The target is protocatechuate 3,4-dioxygenase subunit alpha from Nocardia terpenica.

Target sequence: MTTRLATTPSQTVGPFLHIGLVWDDGPYAVSPETPGAVWIRGRVFDGADRAIDDAMVEIWQADEDGHLAHPDDGRGVREGFRGFARSDTRGGEFAVRTVVPGSVDDRQAPHIDVSVFARGLLHRVVTRIYFPEHADRHSTDPVLATVPPQRRSTLMAERGSDGYVFDVHLQGDSETVFFDV

Starting minibinder sequence: GVKYEVLVLNWDAEDGLEYETKDFDTKEEALRFAREKLKENPEGKEAYVQLRYPSGMVSKPSDPVRPNQ

Predicted complex (target, then binder):
């Protein structure tokens, strides 16, 4: 299969907005020069435990302080933070460049919202990435409370040397927990 | 201001998944574009309309666009 970029030109915000501050939307939820940024990588597996190369993920998150780049938040985010990235699995895995978010409120643990698009789904499915370093916050998270304890591990990123790994299992015994939207 | 981003996914592409995005000033324009794309191949394409904020953040997607909505 020959891999091809799908739609880069139609989504590009031109450099005239901020010289030196514009970057491709693609896999970057933060500007390329953001200190402390990490890669989060993963493969998407079908019901036969095969990694597929025609899936796409979108991530949505708060910044390190739990602030949203959304007008209704009102608190502002640091310069260079967007909190959204898009990446596909044509290279064997998706990869997004971001920061570990803070908690958005007093109850929720730090997390990243993930939408997964794959062939044959009636519509995309939604999951979350949680972080093992913040296990002390998991017991108060109202979303994790809806997940049977034995399934919560499907939502945990694994820390690696240069970031995190988060694999998505669309079906099967290892199926990732997906939420209703 | 806020833009309406259409995301179109094409599952019938010769090289596997292809997808494109395009921003519009109004929801009506975005939906019209999405529906026209879906009519080209209603079984092989999906489309979503998402909000793009001035910060560059895109909202989480809603339900997919239906061809006859």
């Amino acid at each position: 299969m020959t891999t091809r970029l799908a739609t880069t030109p139609s989504q590009t915000v031109g450099p005239f907005l901020h010289i030196g501050l514009v970057w491709d939307d693609g896999p970057y939820a933060v500007s390329p020069e953001t200190p402390g940024a990490v890669w989060i990588r993963g493969r998407v597996f079908d019901g036969a435990d095969r990694a597929i190369d025609d899936a796409m993920v979108e991530i949505w998150q708060a910044d390190e302080d739990g602030h949203l780049a959304h007008p209704d938040d009102g608190r502002g985010v640091r310069e260079g933070f967007r909190g959204f990235a898009r990446s596909d699995t044509r290279g064997g895995e998706f990869a997004v460049r971001t920061v570990v978010p803070g908690s958005v409120d007093d109850r929720q643990a730090p997390h990243i919202d993930v939408s997964v698009f794959a062939r044959g789904l009636l519509h995309r499915v939604v999951t979350r990435i949680y972080f093992p370093e913040h296990a002390d916050r998991h017991s108060t998270d109202p979303v994790l409370a809806t997940v049977p304890p034995q399934r919560r591990s499907t939502l945990m990123a694994e820390r690696g040397s240069d970031g995190y790994v988060f694999d998505v299992h669309l079906q099967g015994d290892s199926e990732t927990v997906f939420f209703d939207v | 201001g806020v833009k309406y981003e259409v995301l179109v996914l094409n599952w019938d592409a010769e090289d596997g998944l292809e997808y494109e995005t395009k921003d519009f000033d109004t929801k009506e324009e975005a939906l019209r574009f999405a529906r026209e794309k879906l009519k080209e191949n209603p079984e092989g394409k999906e489309a979503y309309v998402q909000l793009r904020y001035p910060s560059g953040m895109v909202s989480k997607p809603s339900d997919p666009v239906r061809p006859n909505q």

Every structure and binding outcome here is a computational prediction, and none has been measured.

First, Q50H+M57N, binder against target: a predicted improvement on the starting design. Binder loop residue M57 rests on target W60, A69 and G83, whereas asparagine hydrogen-bonds to the target's R82 backbone and leans on F84. Binder position 50, on strand 3, only grazes target E58 and R86 with either side chain. The new hydrogen bond may help, but the replacements arrive together, so neither gets sole credit. This mutant becomes the current lead.

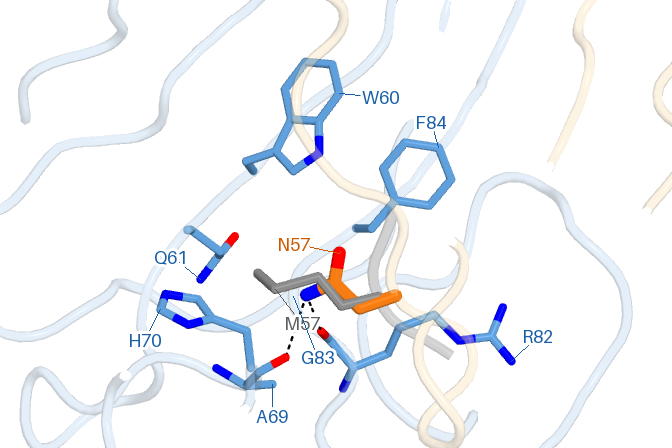
M57N near target W60, A69, R82 and F84, with the old side chain gray, the new one orange and target residues blue. In every panel, a dashed line is a polar contact in that particular model; the text goes by what most predictions agree on, which may be fewer bonds.

The predicted affinity of S55E+P61M, set against the current lead, comes out about even. Binder position 55 stays at the edge of the interface. At 61, methionine gives up proline's packing on target W60 and R124 and its backbone hydrogen bond to R124. The binder shifts, and its Y48 bonds to the R124 backbone, perhaps compensating. The lead is unchanged.

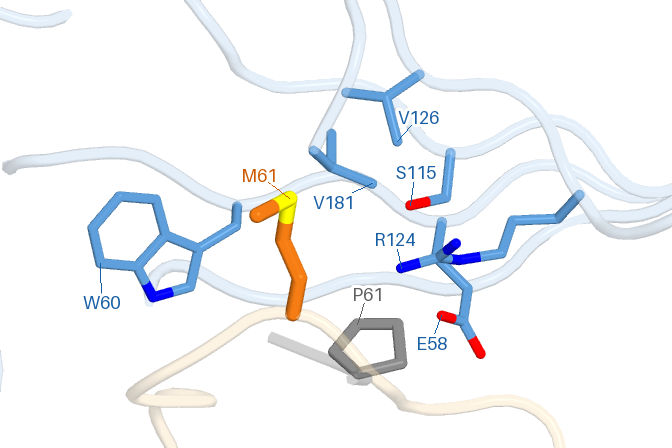
P61M beside target W60, R124 and V126.

Here's my read on Y48N+S55L: probably a large loss in affinity. Binder Y48, on strand 3, lies against target F117, which the small, polar asparagine hardly reaches. Position 55 remains peripheral, and the binder moves. I suspect the loss of nonpolar cover over F117, though the pair doesn't isolate it.

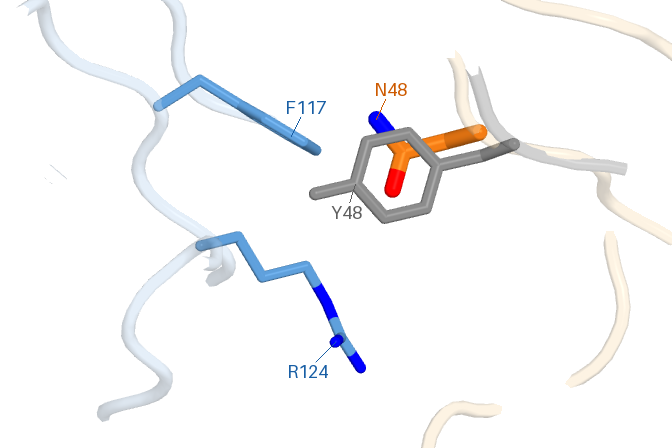
Y48N with target F117 and R124.

The way I see it, L17F+K60R is a non-event for predicted binding. Phenylalanine at binder loop position 17 keeps leucine's contacts with target D54 and R90 and adds packing on M56 and R90. Arginine at 60 reproduces lysine's packing on target W60 and salt bridge to D113. The extra contact brings no net benefit, and neither replacement is kept.

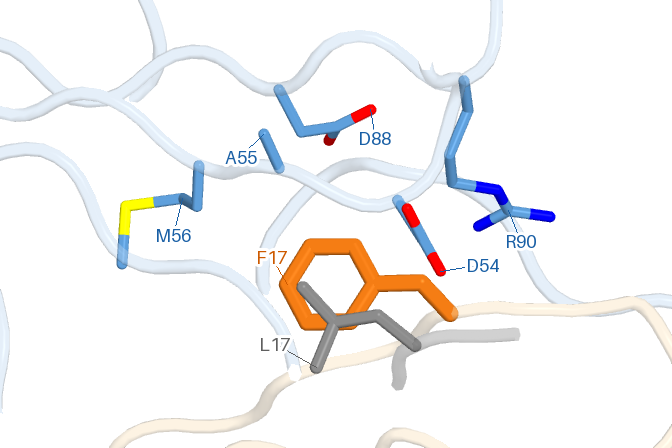
L17F among target D54, M56 and R90.

Here is the binder carrying K60M+P61E, which is predicted to match the current lead. Methionine still packs on target W60 and D113, but without a charge it cannot form the salt bridge. Glutamate at 61 only brushes target R124, while the backbone at 60 now bonds to it. So the salt bridge appears dispensable in this combination, and the lead stands.

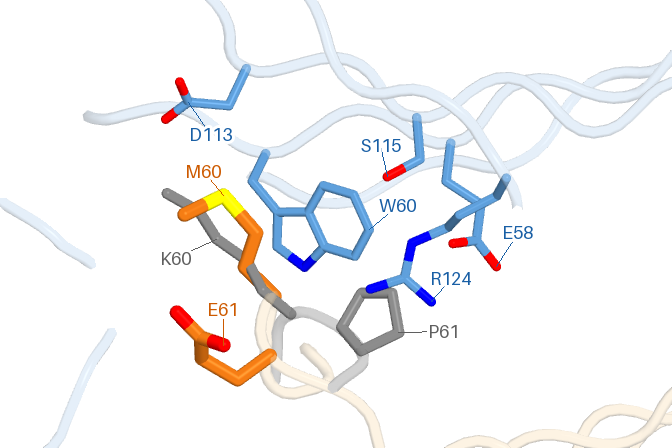
K60M+P61E near target W60, D113 and R124.

D12L, binder against target: no real predicted change from the current lead. The loop aspartate scarcely meets target R119. With leucine, the backbone at 12 hydrogen-bonds to R119, while neighbouring binder W11 loses its own bond to that residue. It looks like an even trade, and we leave it behind.

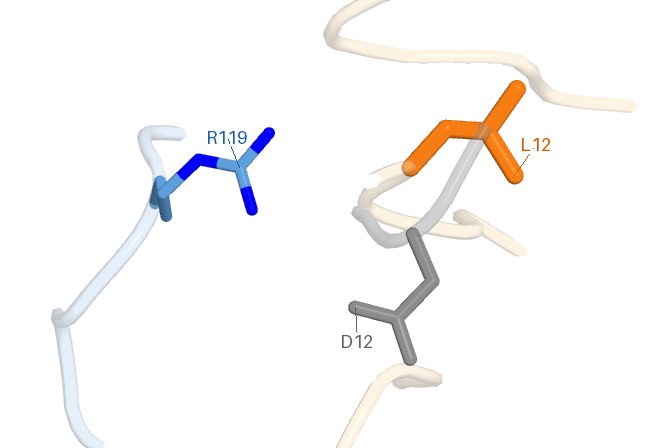
D12L beside target R119, with the old binder laid onto the new pose.

The computed affinity of E46P comes out far behind the current lead. Neither residue makes lasting contact with the target, although binder L7 loses its packing on target M56. The likely cause lies within the binder: position 46 is in strand 3, and proline, with its constrained backbone and missing amide hydrogen, tends to disrupt a sheet.

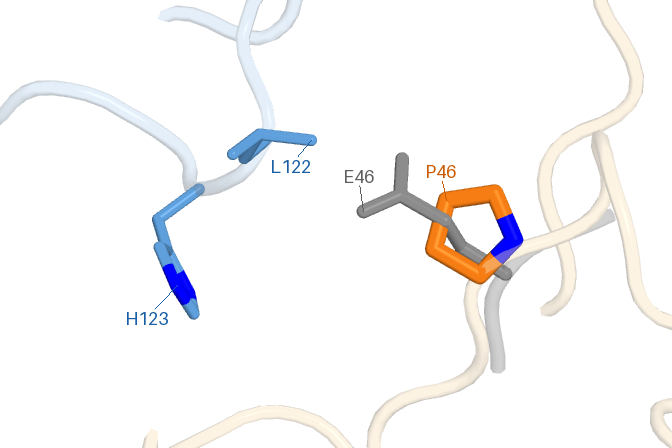
E46P with target L122 and H123.

My read on E46R: probably no real difference in affinity. Arginine just reaches target L121 and L122, and binder W11 gains packing and a backbone-directed hydrogen bond at target D54. The lead stays, but tolerance of a full charge reversal suggests that proline's problem is backbone geometry rather than the missing glutamate.

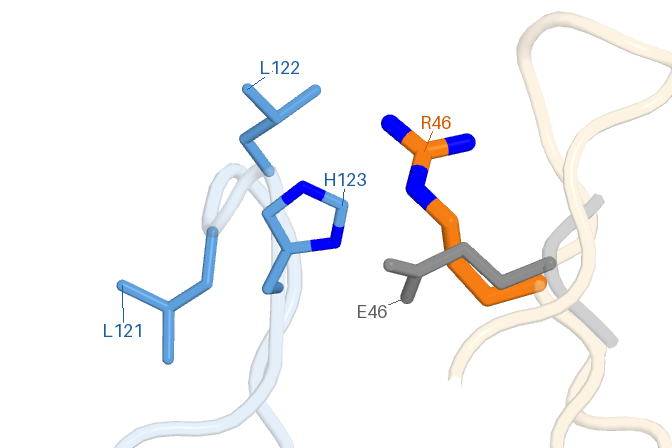
E46R near target L121, L122 and H123.

As I see it, L9A+S55A is a large loss for predicted binding. Alanine at 9, on binder strand 1, still touches target F117, and position 55 stays marginal. But the binder settles differently: its L7 and L17 move onto F117, its W11 lets go of target R119, and its Y19 stops packing on target D88. Leucine's bulk may set the spacing over F117, though S55A could contribute.

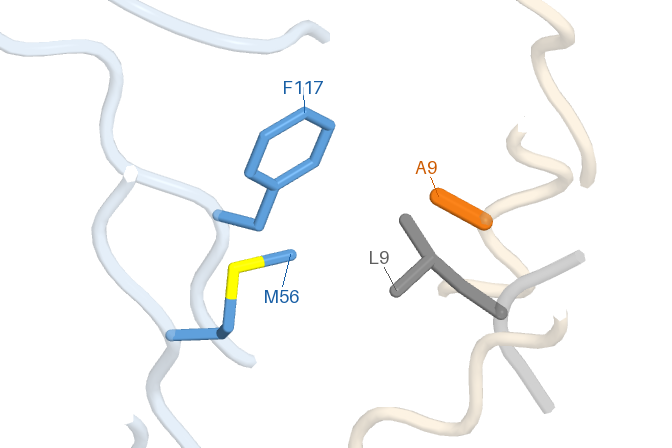
L9A facing target M56 and F117.

Now the binder carrying N57F, which is predicted to underperform the current lead. Phenylalanine packs on target W60, A69 and H70, but gives up asparagine's hydrogen bond to the R82 backbone and its contact with F84. The original methionine also lay on W60 and A69. Together, these suggest that this loop position gains more from a small polar partner for the target backbone than from hydrophobic bulk.

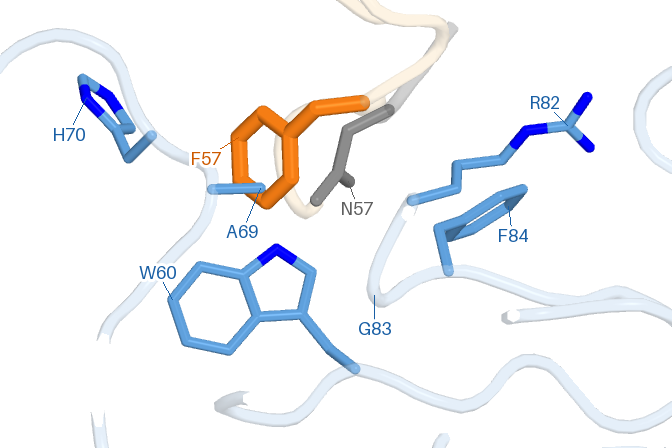
N57F among target W60, A69, H70, R82 and F84.

P61A, binder against target: essentially no predicted change from the current lead. Alanine keeps the packing and backbone hydrogen bond at target R124, losing only the contact with W60. Elsewhere, binder L7 meets target F117, binder Y48 bonds to the target's R124 backbone, and binder H50 bonds to target E58. The proline ring seems optional, though we keep it.

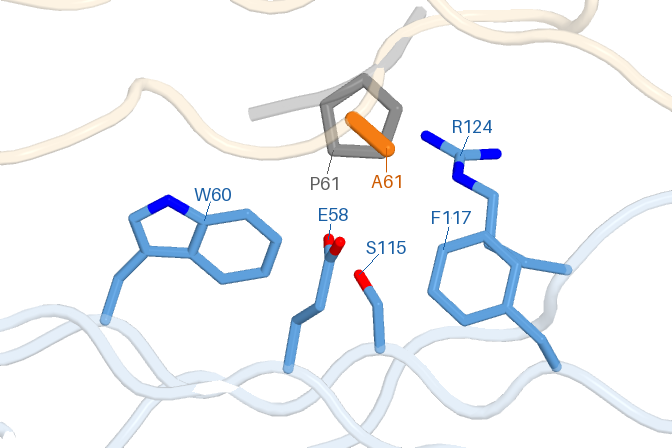
P61A near target E58, W60 and R124.

The modelled affinity of Y19L+V58H comes out level with the current lead. On binder strand 2, leucine keeps target M56 and finds L21, but loses tyrosine's packing on R86 and D88 and its hydrogen bond to D88. Histidine at 58 still rests on target F84, without valine's backbone bond to W60. The binder shifts, and its K60 leaves target D113. Gains and losses seem to cancel, and neither replacement is adopted.

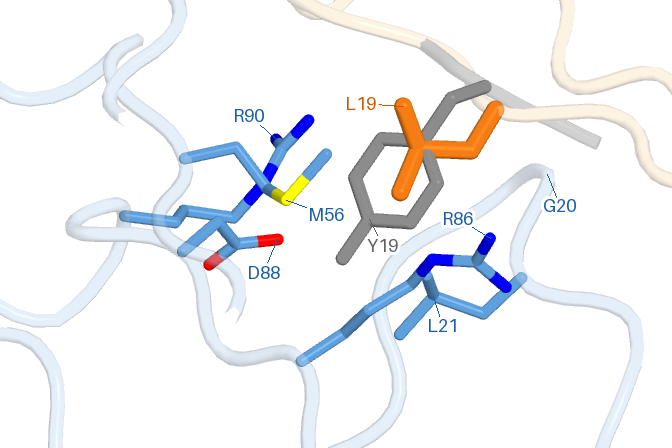
Y19L with target L21, M56, R86 and D88.

Here's how I read S59D: probably a loss in affinity. Serine and aspartate both make only glancing contact with target W60, yet the binder moves and its K60 stops packing on target D113. The local contacts don't explain this well; the added charge may unsettle the loop.

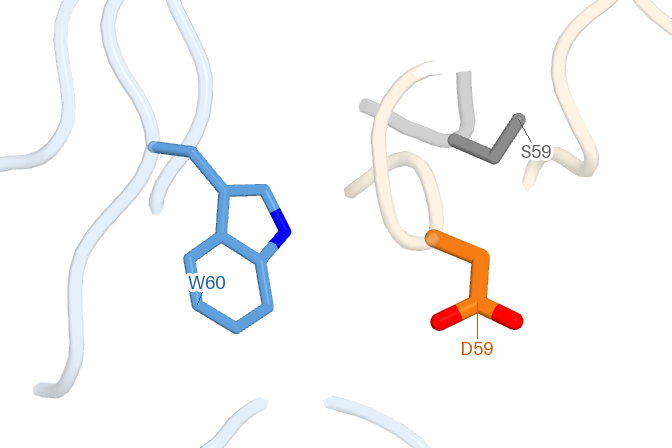
S59D beside target W60.

To my eye, V58L is a gain for predicted binding. Binder V58 packs on target F84. The longer leucine keeps that contact and reaches target D25 too, although the backbone bond from 58 to target W60 goes. Binder L7, Y48 and H50 gain the same contacts as in the neutral P61A mutant, so I infer that leucine's fuller nonpolar fit is what helps. This is now the current lead, carrying Q50H+M57N+V58L.

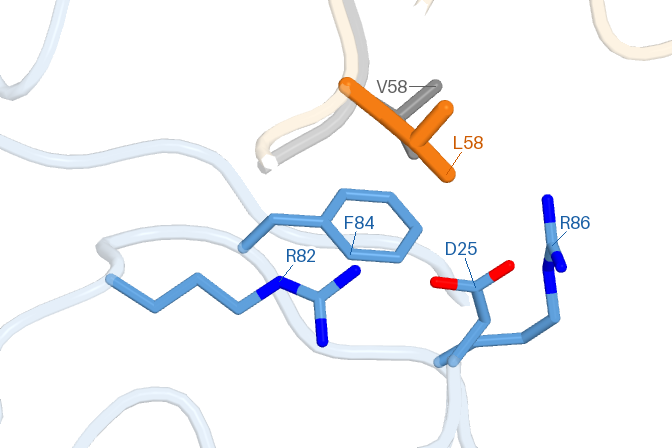
V58L near target D25, F84 and R86.

Take the binder carrying E5L+Y48I, which is expected to bind about as well as the current lead. On binder strand 1, leucine removes a salt bridge to target R86, but also a likely repulsion from target D25. Isoleucine at 48 loses tyrosine's contacts with target H123 and R124 while still covering F117, which asparagine did not. That cover may be the main job of position 48. The lead holds.

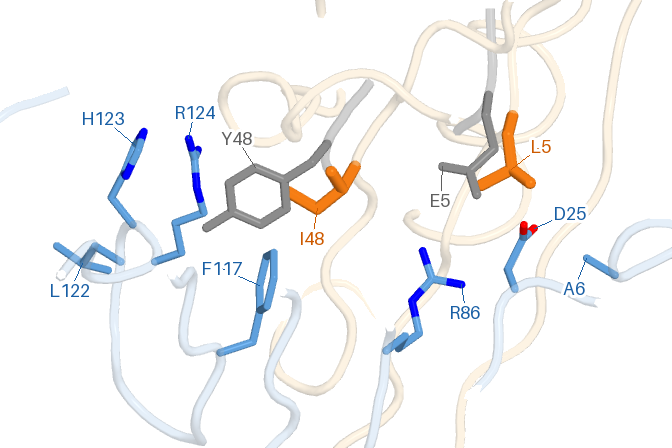
E5L+Y48I with target D25, R86, F117, H123 and R124.

L7R+Y48W, binder against target: a large predicted regression from the current lead. Binder L7, on strand 1, sits on the hydrophobic target pair M56 and F117. Arginine abandons them for a salt bridge with target E58, close to the like charge of R86. Tryptophan retains target F117 and R124 but loses the backbone hydrogen bond. The binder shifts, breaking its Y19 bond to target D88 and its H50 bond to target E58. A charge in this nonpolar patch is my suspect, though tryptophan's bulk may share the blame.

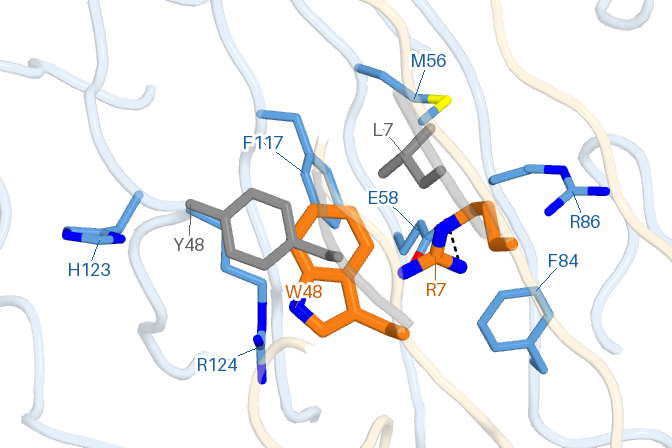
L7R+Y48W among target M56, E58, R86, F117 and R124.

The predicted affinity of K60R alone comes out behind the current lead. Both side chains pack on target W60 and form a salt bridge with D113, so the contacts offer no explanation. This replacement was neutral alongside L17F, before V58L arrived, so its effect may depend on the rest of the binder.

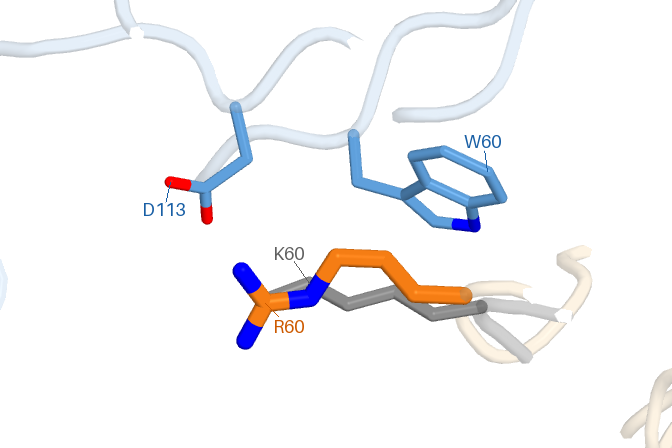
K60R beside target W60 and D113.

My read on T21L+R52D: probably a loss in affinity. Leucine on binder strand 2 packs on target R86, which threonine only skims. On strand 3, aspartate loses arginine's salt bridge to target D25 and makes no stable contact. The binder moves, its L58 leaving D25 and its N57 no longer packing on target R82. Losing the charge pair is a plausible cause, but it isn't tested alone.

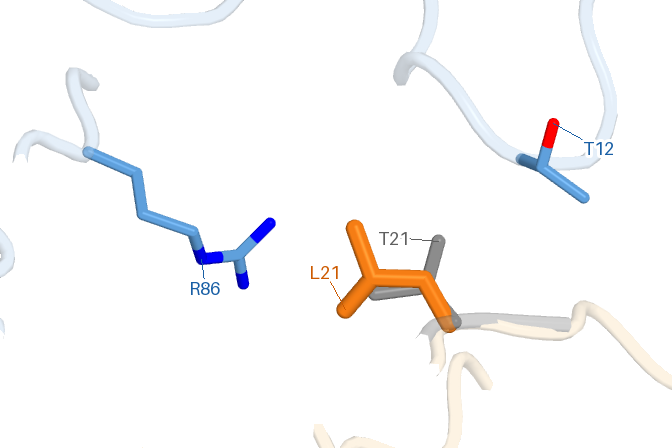
T21L near target T12 and R86.

The best design overall is therefore Q50H+M57N+V58L, with a confidently modelled interface and predicted binding far better than that of the starting design.

Final sequence: GVKYEVLVLNWDAEDGLEYETKDFDTKEEALRFAREKLKENPEGKEAYVHLRYPSGNLSKPSDPVRPNQ

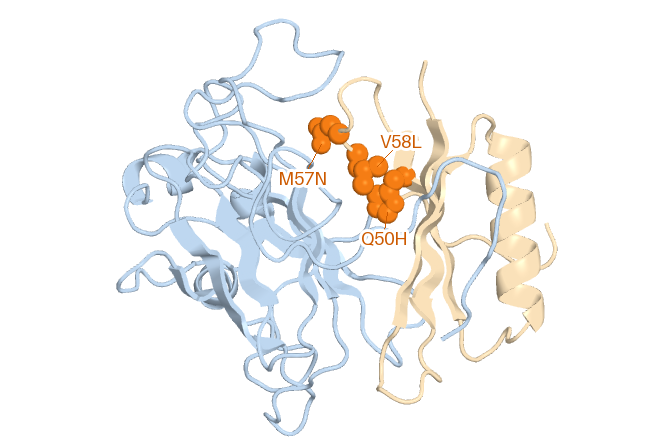
The whole final complex, with the target pale blue, the binder pale orange and the side chains that differ from the start as orange spheres.

So what does this target want? The predictions favor hydrophobic cover over target M56 and F117, supplied by leucines at binder 7 and 9, W11, Y19 and a sizeable side chain at 48, either tyrosine or, alongside E5L, isoleucine. In the binder loop, they favor asparagine at 57, bonding to the backbone of target A69 and R82, and leucine at 58, spanning target F84 and D25. Around these, the best model pairs binder H50 with target E58, binder R52 with target D25, and binder K60 with target W60 and D113. Binder positions 12 and 61 look permissive.

The predictions argue against proline at binder 46, phenylalanine at 57, aspartate at 59 and, in the final setting, arginine at 60. With less certainty, because these changes come in pairs, they also discourage a charge at 7, small side chains at 9 or 48, and a charge reversal at 52.